# Tuning a nanobody against a GntR-type helix-turn-helix protein

This site on an HTH gntR-type domain-containing protein from Microbacteriaceae mixes hydrophobic side chains with acidic ones and exposed loop backbone. A binder has to cover the greasy surface while compensating the polar groups for the water they lose. All structures and binding outcomes here are computed predictions, not laboratory measurements.

Target sequence: MPVPITEAVSPRRLIRDEVFERLLDAIVGGDLTPGEQLYDAEIEKWAGVSRTPVREALNQLAAMGLVEILPQKRTRVTPINPARLRGLIETTGTLLSGVARDATPFLTDADKQKLRDFQERISGGTDRLDRDRALTESFINVFVRRLDNKTIARLANRHLPEVRRALIVAPTSEAFEKAQPFVGPIVDAAMAGDGKAVAQGVAGYWNEGLITVVEEFEALERNS

Starting nanobody: QVKLEESGGGLVQAGRSLRLSCAASEHLSENFAVGWFRQAPGKERESVAVIKLFFGSTSYADSVKGRFTISRDNAKKTLYLQMNSLKPEDTAVYYCAARRSGYREYDSWGQGTQVTVSS

Structure prediction before any mutation:
């Protein structure tokens, strides 16, 4: 799911990257749940690797806010903090609104087809993992790749996984349902080359739709 | 909520083996841990063996280490408890239970299957 970066890669870097990607996918997809303790020896056995690439992958995940390294080398999947999640959704919404605005004049026919496919794919009843995959691959990445700004790609790869995790592990899919009405207007605006309308729609998708996931986690805190 | 059903219990002579099965009503996702528990007459229910599905790691009560093995069959939605070198002290009702791996409480339980080990 991250945008590929082509560099010369050492064998240790390849092993660390594989461990990192497998853990990232598990955390974002909810196979490793918020707050779950992570043990180096367990990961070493599971991945068939030594401690060093495991620690490197865990440090990389910690830099993304998906893992916490606690006193005495204890490590856990980051619990969801509603206040932090709100800030992340607002920040990524602002970022992606601008990205989508600026990319819109450069959309190719293939890009536009991907946006229509996304719209059609999510119009039926779709589970959360399918919606997340479609949103990432056929919507966010369309704009991010078209704009071709490597700094933006790095920011998106760094911060979106934590938002995506929250949407996938939330008690309900209500945030996706609340965001759904913005999709048609965004796609129509993109077809018309109207970057300002695209940006407005993306801001709504995030700040009026996806943001409602925060309320679900606030409710969990009150009831715990 | 996943429904669980145990089978494979029965009467067996000490020193012999049994294999218990736990059938899940649906494929258990990787974020589950599945445990076998037992309750002897007049005693509290105790944990016997647990497997965390994502990592495949297992843990065992001291009283059964080296004799019991928990495993799963991904293709059939089935968890197993292989019980070797059975002792009369292993006589109990055995339960299969599931929880999400980040949670402490088991929220899905089977009905139990009786294991009786005769001397």
């Amino acid at each position: 799911m991250p945008v590929p970066i082509t560099e010369a890669v050492s064998p240790r870097r390849l092993i660390r990257d594989e461990v990192f990607e497998r853990l990232l996918d598990a955390i974002v997809g909810g196979d490793l749940t918020p707050g779950e303790q992570l043990y180096d020896a367990e990961i070493e056995k599971w991945a068939g690797v030594s401690r060093t690439p495991v620690r490197e992958a865990l440090n990389q995940l910690a830099a993304m806010g998906l893992v916490e390294i606690l006193p005495q080398k204890r490590t856990r999947v980051t619990p969801i903090n509603p206040a932090r999640l709100r800030g992340l959704i607002e920040t990524t919404g602002t970022l992606l609104s601008g990205v989508a605005r600026d990319a819109t004049p450069f959309l190719t026919d293939a890009d536009k087809q991907k946006l229509r496919d996304f719209q059609e794919r999510i119009s039926g009843g779709t589970d959360r993992l399918d919606r997340d995959r479609a949103l990432t691959e056929s919507f966010i990445n369309v704009f991010v790749r078209r704009l071709d700004n490597k700094t933006i790609a790095r920011l998106a790869n760094r911060h979106l996984p934590e938002v995506r995790r929250a949407l996938i592990v939330a008690p309900t899919s209500e945030a996706f349902e609340k965001a759904q009405p913005f999709v048609g207007p965004i796609v129509d605006a993109a077809m018309a080359g109207d970057g300002k309308a695209v940006a407005q729609g993306v801001a709504g998708y995030w700040n009026e739709g996806l943001i409602t996931v925060v309320e679900e986690f606030e409710a969990l805190e009150r009831n715990s | 909520q996943v429904k669980l059903e145990e089978s494979g219990g029965g009467l067996v002579q000490a020193g012999r083996s049994l294999r218990l099965s736990c059938a899940a009503s649906e494929h258990l996702s990787e974020n589950f841990a599945v445990g076998w528990f037992r309750q002897a007459p007049g005693k509290e229910r105790e944990s016997v063996a647990v497997i965390k599905l994502f990592f495949g790691s297992t843990s065992y009560a001291d009283s059964v280490k080296g004799r019991f093995t928990i495993s799963r069959d991904n293709a059939k939605k089935t968890l197993y408890l292989q019980m070797n070198s059975l002792k009369p002290e292993d006589t109990a009702v055995y339960y299969c239970a599931a929880r999400r791996s980040g949670y402490r409480e088991y929220d899905s339980w089977g009905q139990g299957t009786q294991v009786t080990v005769s001397s």

Numbering runs sequentially along each chain, without an antibody scheme. Mutated residues always belong to the binder, and their contact partners to the target. The starting nanobody serves as the current lead at the outset.

## N31S, G102A, R104P

Q: N31 in CDR1 hydrogen-bonds to target G30's backbone and touches D31 and T33. In CDR3, G102's backbone bonds to T33, while R104 has no steady partner. What do serine, alanine and proline do here?

A: The design scores below the current lead. It has no reliable modelled placement, so contacts cannot explain the drop.

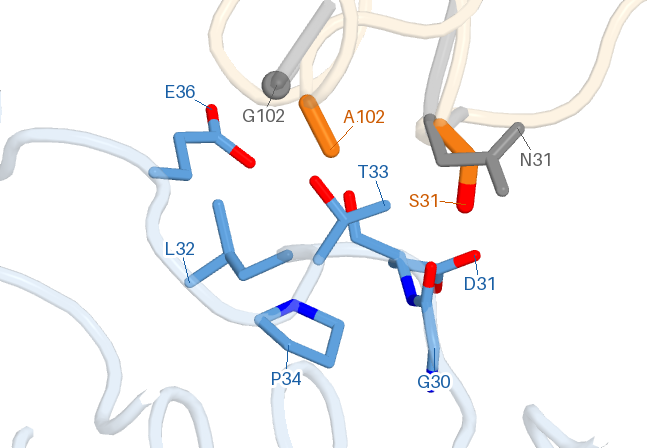
G102A and N31S overlaid on the earlier pose near target G30, D31 and T33, with old side chains gray, new ones orange and target residues blue. These views use one predicted model apiece and draw its polar contacts as dashes; a bond that most other predictions lack is treated as absent in the text.

## K52N, F54I, F55Y

Q: In CDR2, K52 salt-bridges to target E42, F54 rests on A26, D31, L32 and W46, and F55 on L32, L38, E42, I43 and W46. How do asparagine, isoleucine and tyrosine compare?

A: They are predicted to weaken binding, and the pose is uncertain. Losing a charge or reshaping the aromatic pair could be responsible.

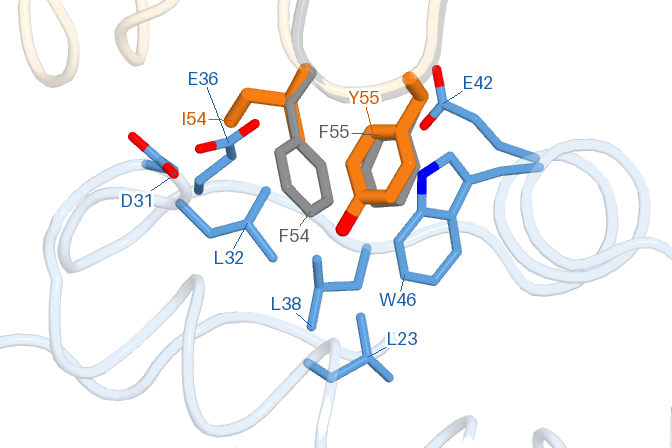
F55Y and F54I overlaid on the earlier pose near target L32, L38 and W46.

## A33T, R104N, E105Q

Q: Binder A33 in CDR1 and R104 and E105 in CDR3 lack lasting target contacts. What if all become neutral and polar?

A: The design scores level with the current lead and is not kept. The new residues also stay off the interface, which probably explains the tie. Binder S101 switches its hydrogen bond from target E36 to T33.

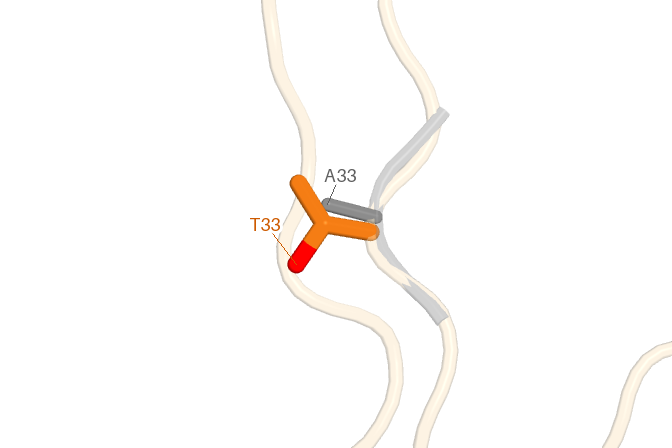
A33T, with no target residue close enough to draw.

## N31A, F55M, S101N

Q: N31 holds target G30's backbone, F55 sits against L32 and W46, and S101 in CDR3 hydrogen-bonds to E36. What follows from alanine, methionine and asparagine?

A: Predicted binding weakens sharply, with no dependable pose. Alanine's side chain cannot hydrogen-bond and methionine lacks a flat ring; either may matter.

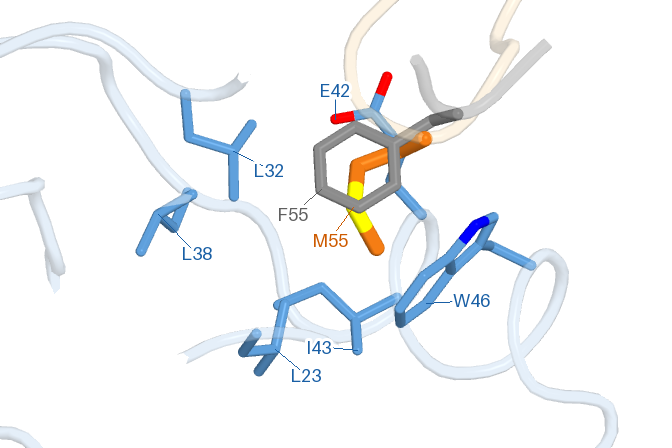
F55M overlaid on the earlier pose near target L32, I43 and W46.

## K52H, F54Y, S101Y

Q: K52 pairs with target E42, F54 covers A26 and L32, and S101 bonds to E36. How do a histidine and two tyrosines fare?

A: They score far below the current lead. Their contacts are unresolved, but mostly neutral histidine plausibly sacrifices the salt bridge.

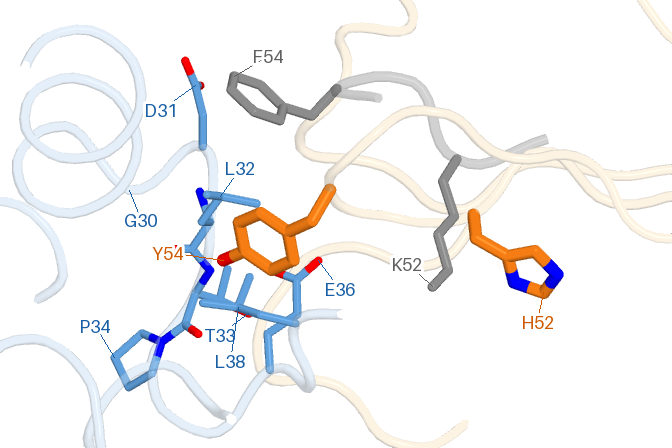
F54Y and K52H overlaid on the earlier pose near target D31, L32 and E36.

## F55M, S101E, G102L

Q: F55 occupies the hydrophobic patch, while S101 and G102 bond to target E36 and T33. What happens with methionine, glutamate and leucine?

A: This design is predicted to bind much more weakly and cannot be placed confidently. Glutamate may repel target E36, though the lost ring or bulky leucine could also contribute.

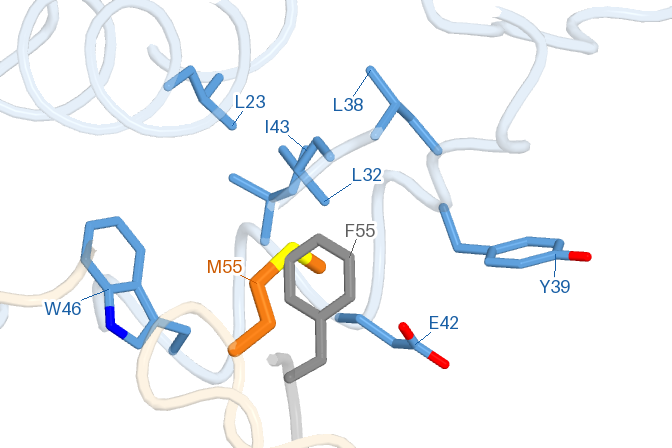
F55M beside target L32, L38 and W46.

## N31D, F54L, S101G

Q: N31 and F54 both touch target D31, and S101 bonds to E36. What do aspartate, leucine and glycine bring?

A: A large loss in predicted binding, and no trustworthy pose. Possibly aspartate is repelled by target D31, or the missing ring and hydroxyl matter.

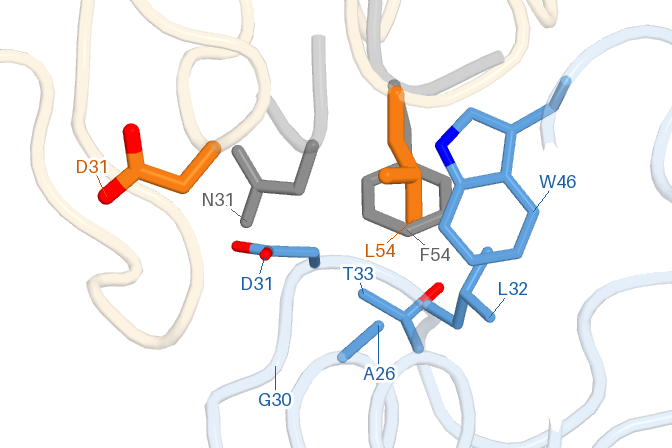
F54L and N31D beside target A26, D31 and W46.

## N31T, F55Y, S57N

Q: N31 bonds to target G30, F55 touches E42, and S57 in CDR2 hydrogen-bonds to that same acid. How do threonine, tyrosine and asparagine perform?

A: The design scores far below the current lead, its placement unclear. One possibility is that tyrosine's hydroxyl is costly to bury in the hydrophobic patch.

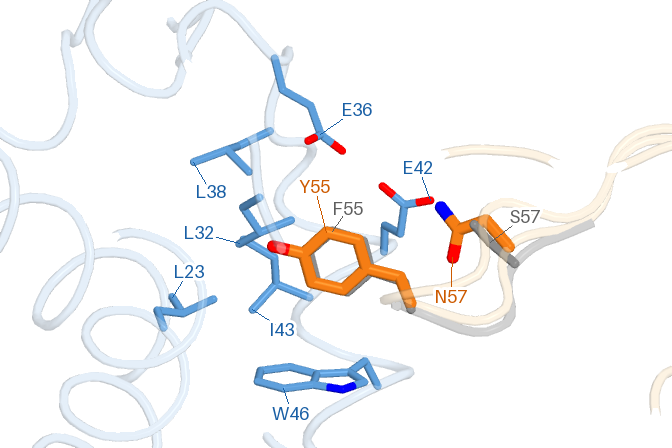
F55Y and S57N overlaid on the earlier pose near target L38, E42 and I43.

## N31L, F55Y, S57G

Q: With N31 again on target G30, and F55 and S57 on E42, what about leucine, tyrosine and glycine?

A: They are predicted to weaken binding greatly. No convincing pose emerges, but removing hydrogen-bonding side chains may add to any cost of tyrosine.

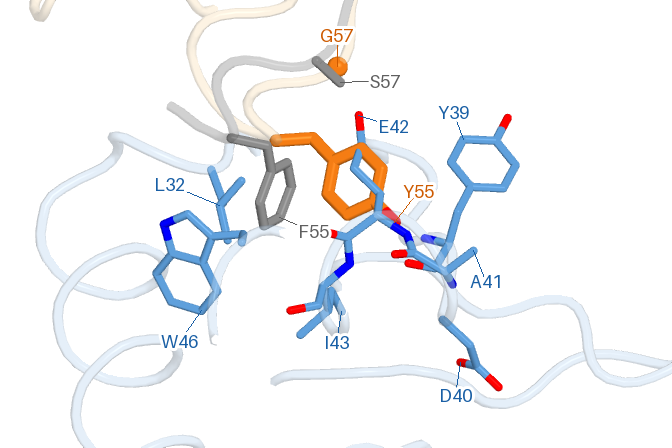
F55Y and S57G overlaid on the earlier pose near target E42, I43 and W46.

## N31R, S57R, R100K

Q: N31 lies against target D31, S57 bonds to E42, and R100 in CDR3 has no steady partner. What do two arginines and a lysine do?

A: The design is predicted to bind far more tightly and becomes the current lead. In a shifted pose, R31 salt-bridges to target D25 and D31, bonds to D25's backbone and touches L129, despite nearby target R133. R57 bridges E36 and E42 and bonds to Q37's backbone, while K100 meets L129.

Binder K52 moves from target E42 to E36 and D31's backbone, binder G102 gains a backbone bond with G30, and binder S101 releases E36. Long, positive side chains reaching clustered acids probably explain the gain, although no mutation is tested alone.

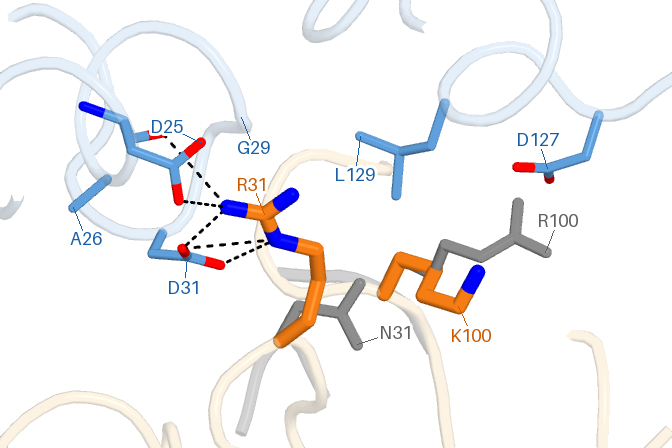
N31R and R100K near target D25, D31 and L129, with the earlier binder laid onto this design's pose.

## E30Y, K52R, R57H

Q: E30 in CDR1 grazes target D31 and W46, K52 pairs with E36, and R57 spans E36 and E42. How do tyrosine, arginine and histidine compare?

A: They score far below the current lead, without a credible pose. Histidine is probably too short and weakly charged to replace R57, though the other mutations may also hurt.

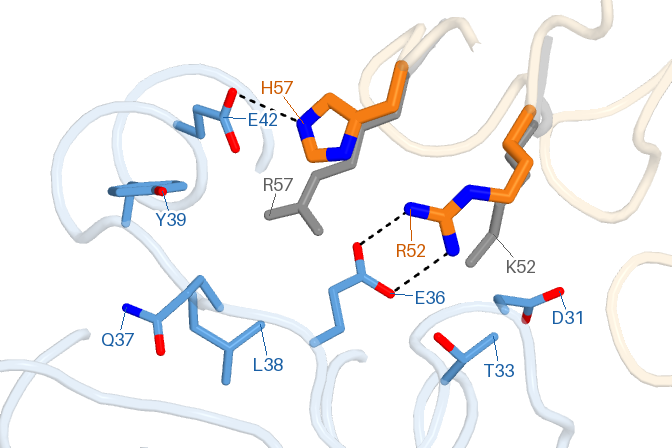
R57H and K52R beside target E36, Q37 and E42.

## R31S, G102A, Y106W

Q: R31 engages target D25 and D31, G102 bonds to G30, and Y106 in CDR3 lacks a stable contact. What comes of serine, alanine and tryptophan?

A: Much weaker binding is predicted. The geometry is uncertain, but losing R31's salt bridges is a reasonable suspect.

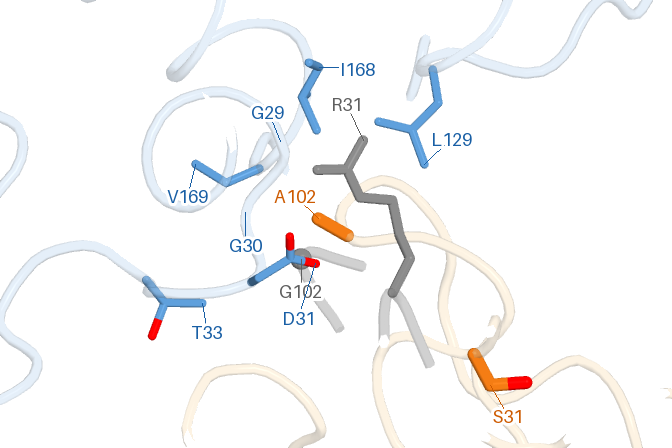
G102A and R31S overlaid on the earlier pose near target G30, D31 and L129.

## R31I, F54I, Y103S

Q: R31 pairs with target acids, F54 covers A26, D31, L32 and W46, and Y103 in CDR3 packs and hydrogen-bonds along D127, R128 and L129. What if they become two isoleucines and a serine?

A: The design falls far below the current lead. The pose shifts: I31 has no steady partner, I54 keeps only L32 and W46, and S103 just brushes L129. A new salt bridge from binder R99 to target D31 apparently cannot offset losses across all three loops.

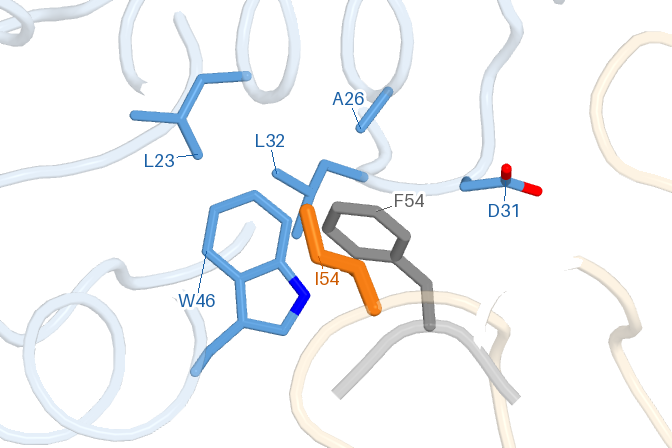
F54I beside target A26, L32 and W46.

## R31S, K100R, S101T

Q: R31 bridges target D25 and D31, K100 leans on L129, and S101 skims G30, D31 and T33. How do serine, arginine and threonine fare?

A: They are predicted to weaken binding. R100 retains L129 and T101 rests on D31, but S31 offers only a hydrogen bond to D31. Binder K52 also loses target E36 and D31, so reduced charge pairing is the likely cost.

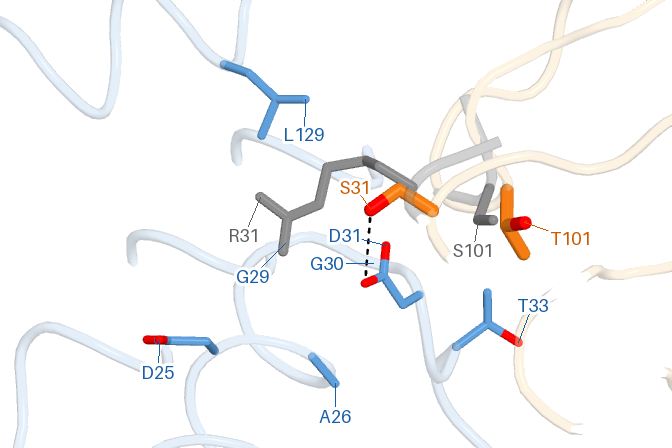
R31S and S101T beside target D25, D31 and T33.

## S101T, G102A, R104P

Q: S101 lightly touches target G30, D31 and T33, G102 bonds to G30's backbone, and R104 now contacts P171. What do threonine, alanine and proline do?

A: The design scores above the current lead and replaces it. T101 packs against D31, A102 keeps the backbone bond and adds packing on G30, and P104 has no steady partner. The added methyl groups may improve the fit, and proline may stiffen CDR3. Binder R31 loses target D25, however, and binder K52 loses D31's backbone, so contacts explain the gain only partly.

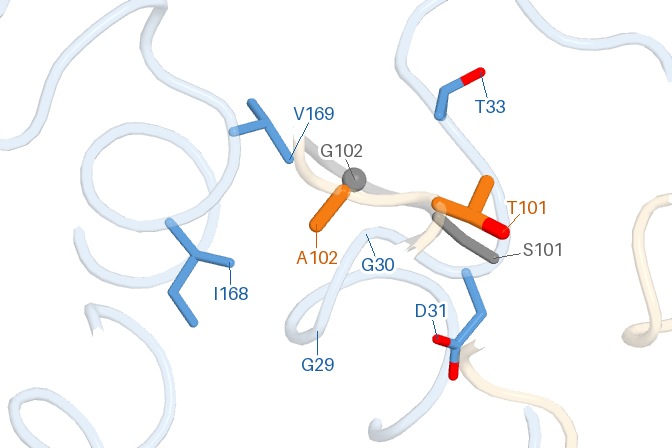
G102A and S101T beside target G30, D31 and T33.

## The resulting nanobody

The best design carries N31R, S57R, R100K, S101T, G102A and R104P. It is predicted to bind far more tightly than the start, with moderate confidence in the modelled interface.

Final sequence: QVKLEESGGGLVQAGRSLRLSCAASEHLSERFAVGWFRQAPGKERESVAVIKLFFGRTSYADSVKGRFTISRDNAKKTLYLQMNSLKPEDTAVYYCAARKTAYPEYDSWGQGTQVTVSS

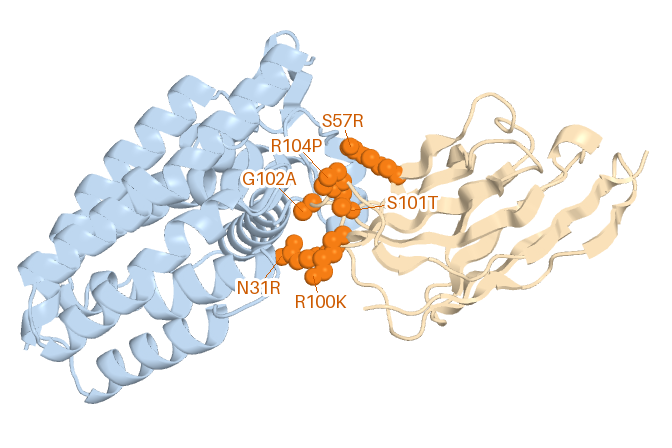
The whole final complex, target pale blue and binder pale orange, with side chains that differ from the start as orange spheres.

## What this target wants

The predictions favor an aromatic core flanked by long, positive side chains. Binder F54 and F55 cover the patch around target L32 and W46. Around them, binder R31 pairs with target D31, K52 with E36, R57 with E36 and E42, and K100 with D127. Small side chains at binder 101 and 102 fit against target G30 and D31, while binder Y103 supplies packing and hydrogen bonds along target D127 to L129.

They disfavor replacing either phenylalanine or giving up positive charge at binder 31, 52 or 57, though these mutations always come bundled with others. Context matters: S101T, G102A and R104P each also appear in lower-scoring designs, all with serine at binder 31, so the favored combination keeps arginine there.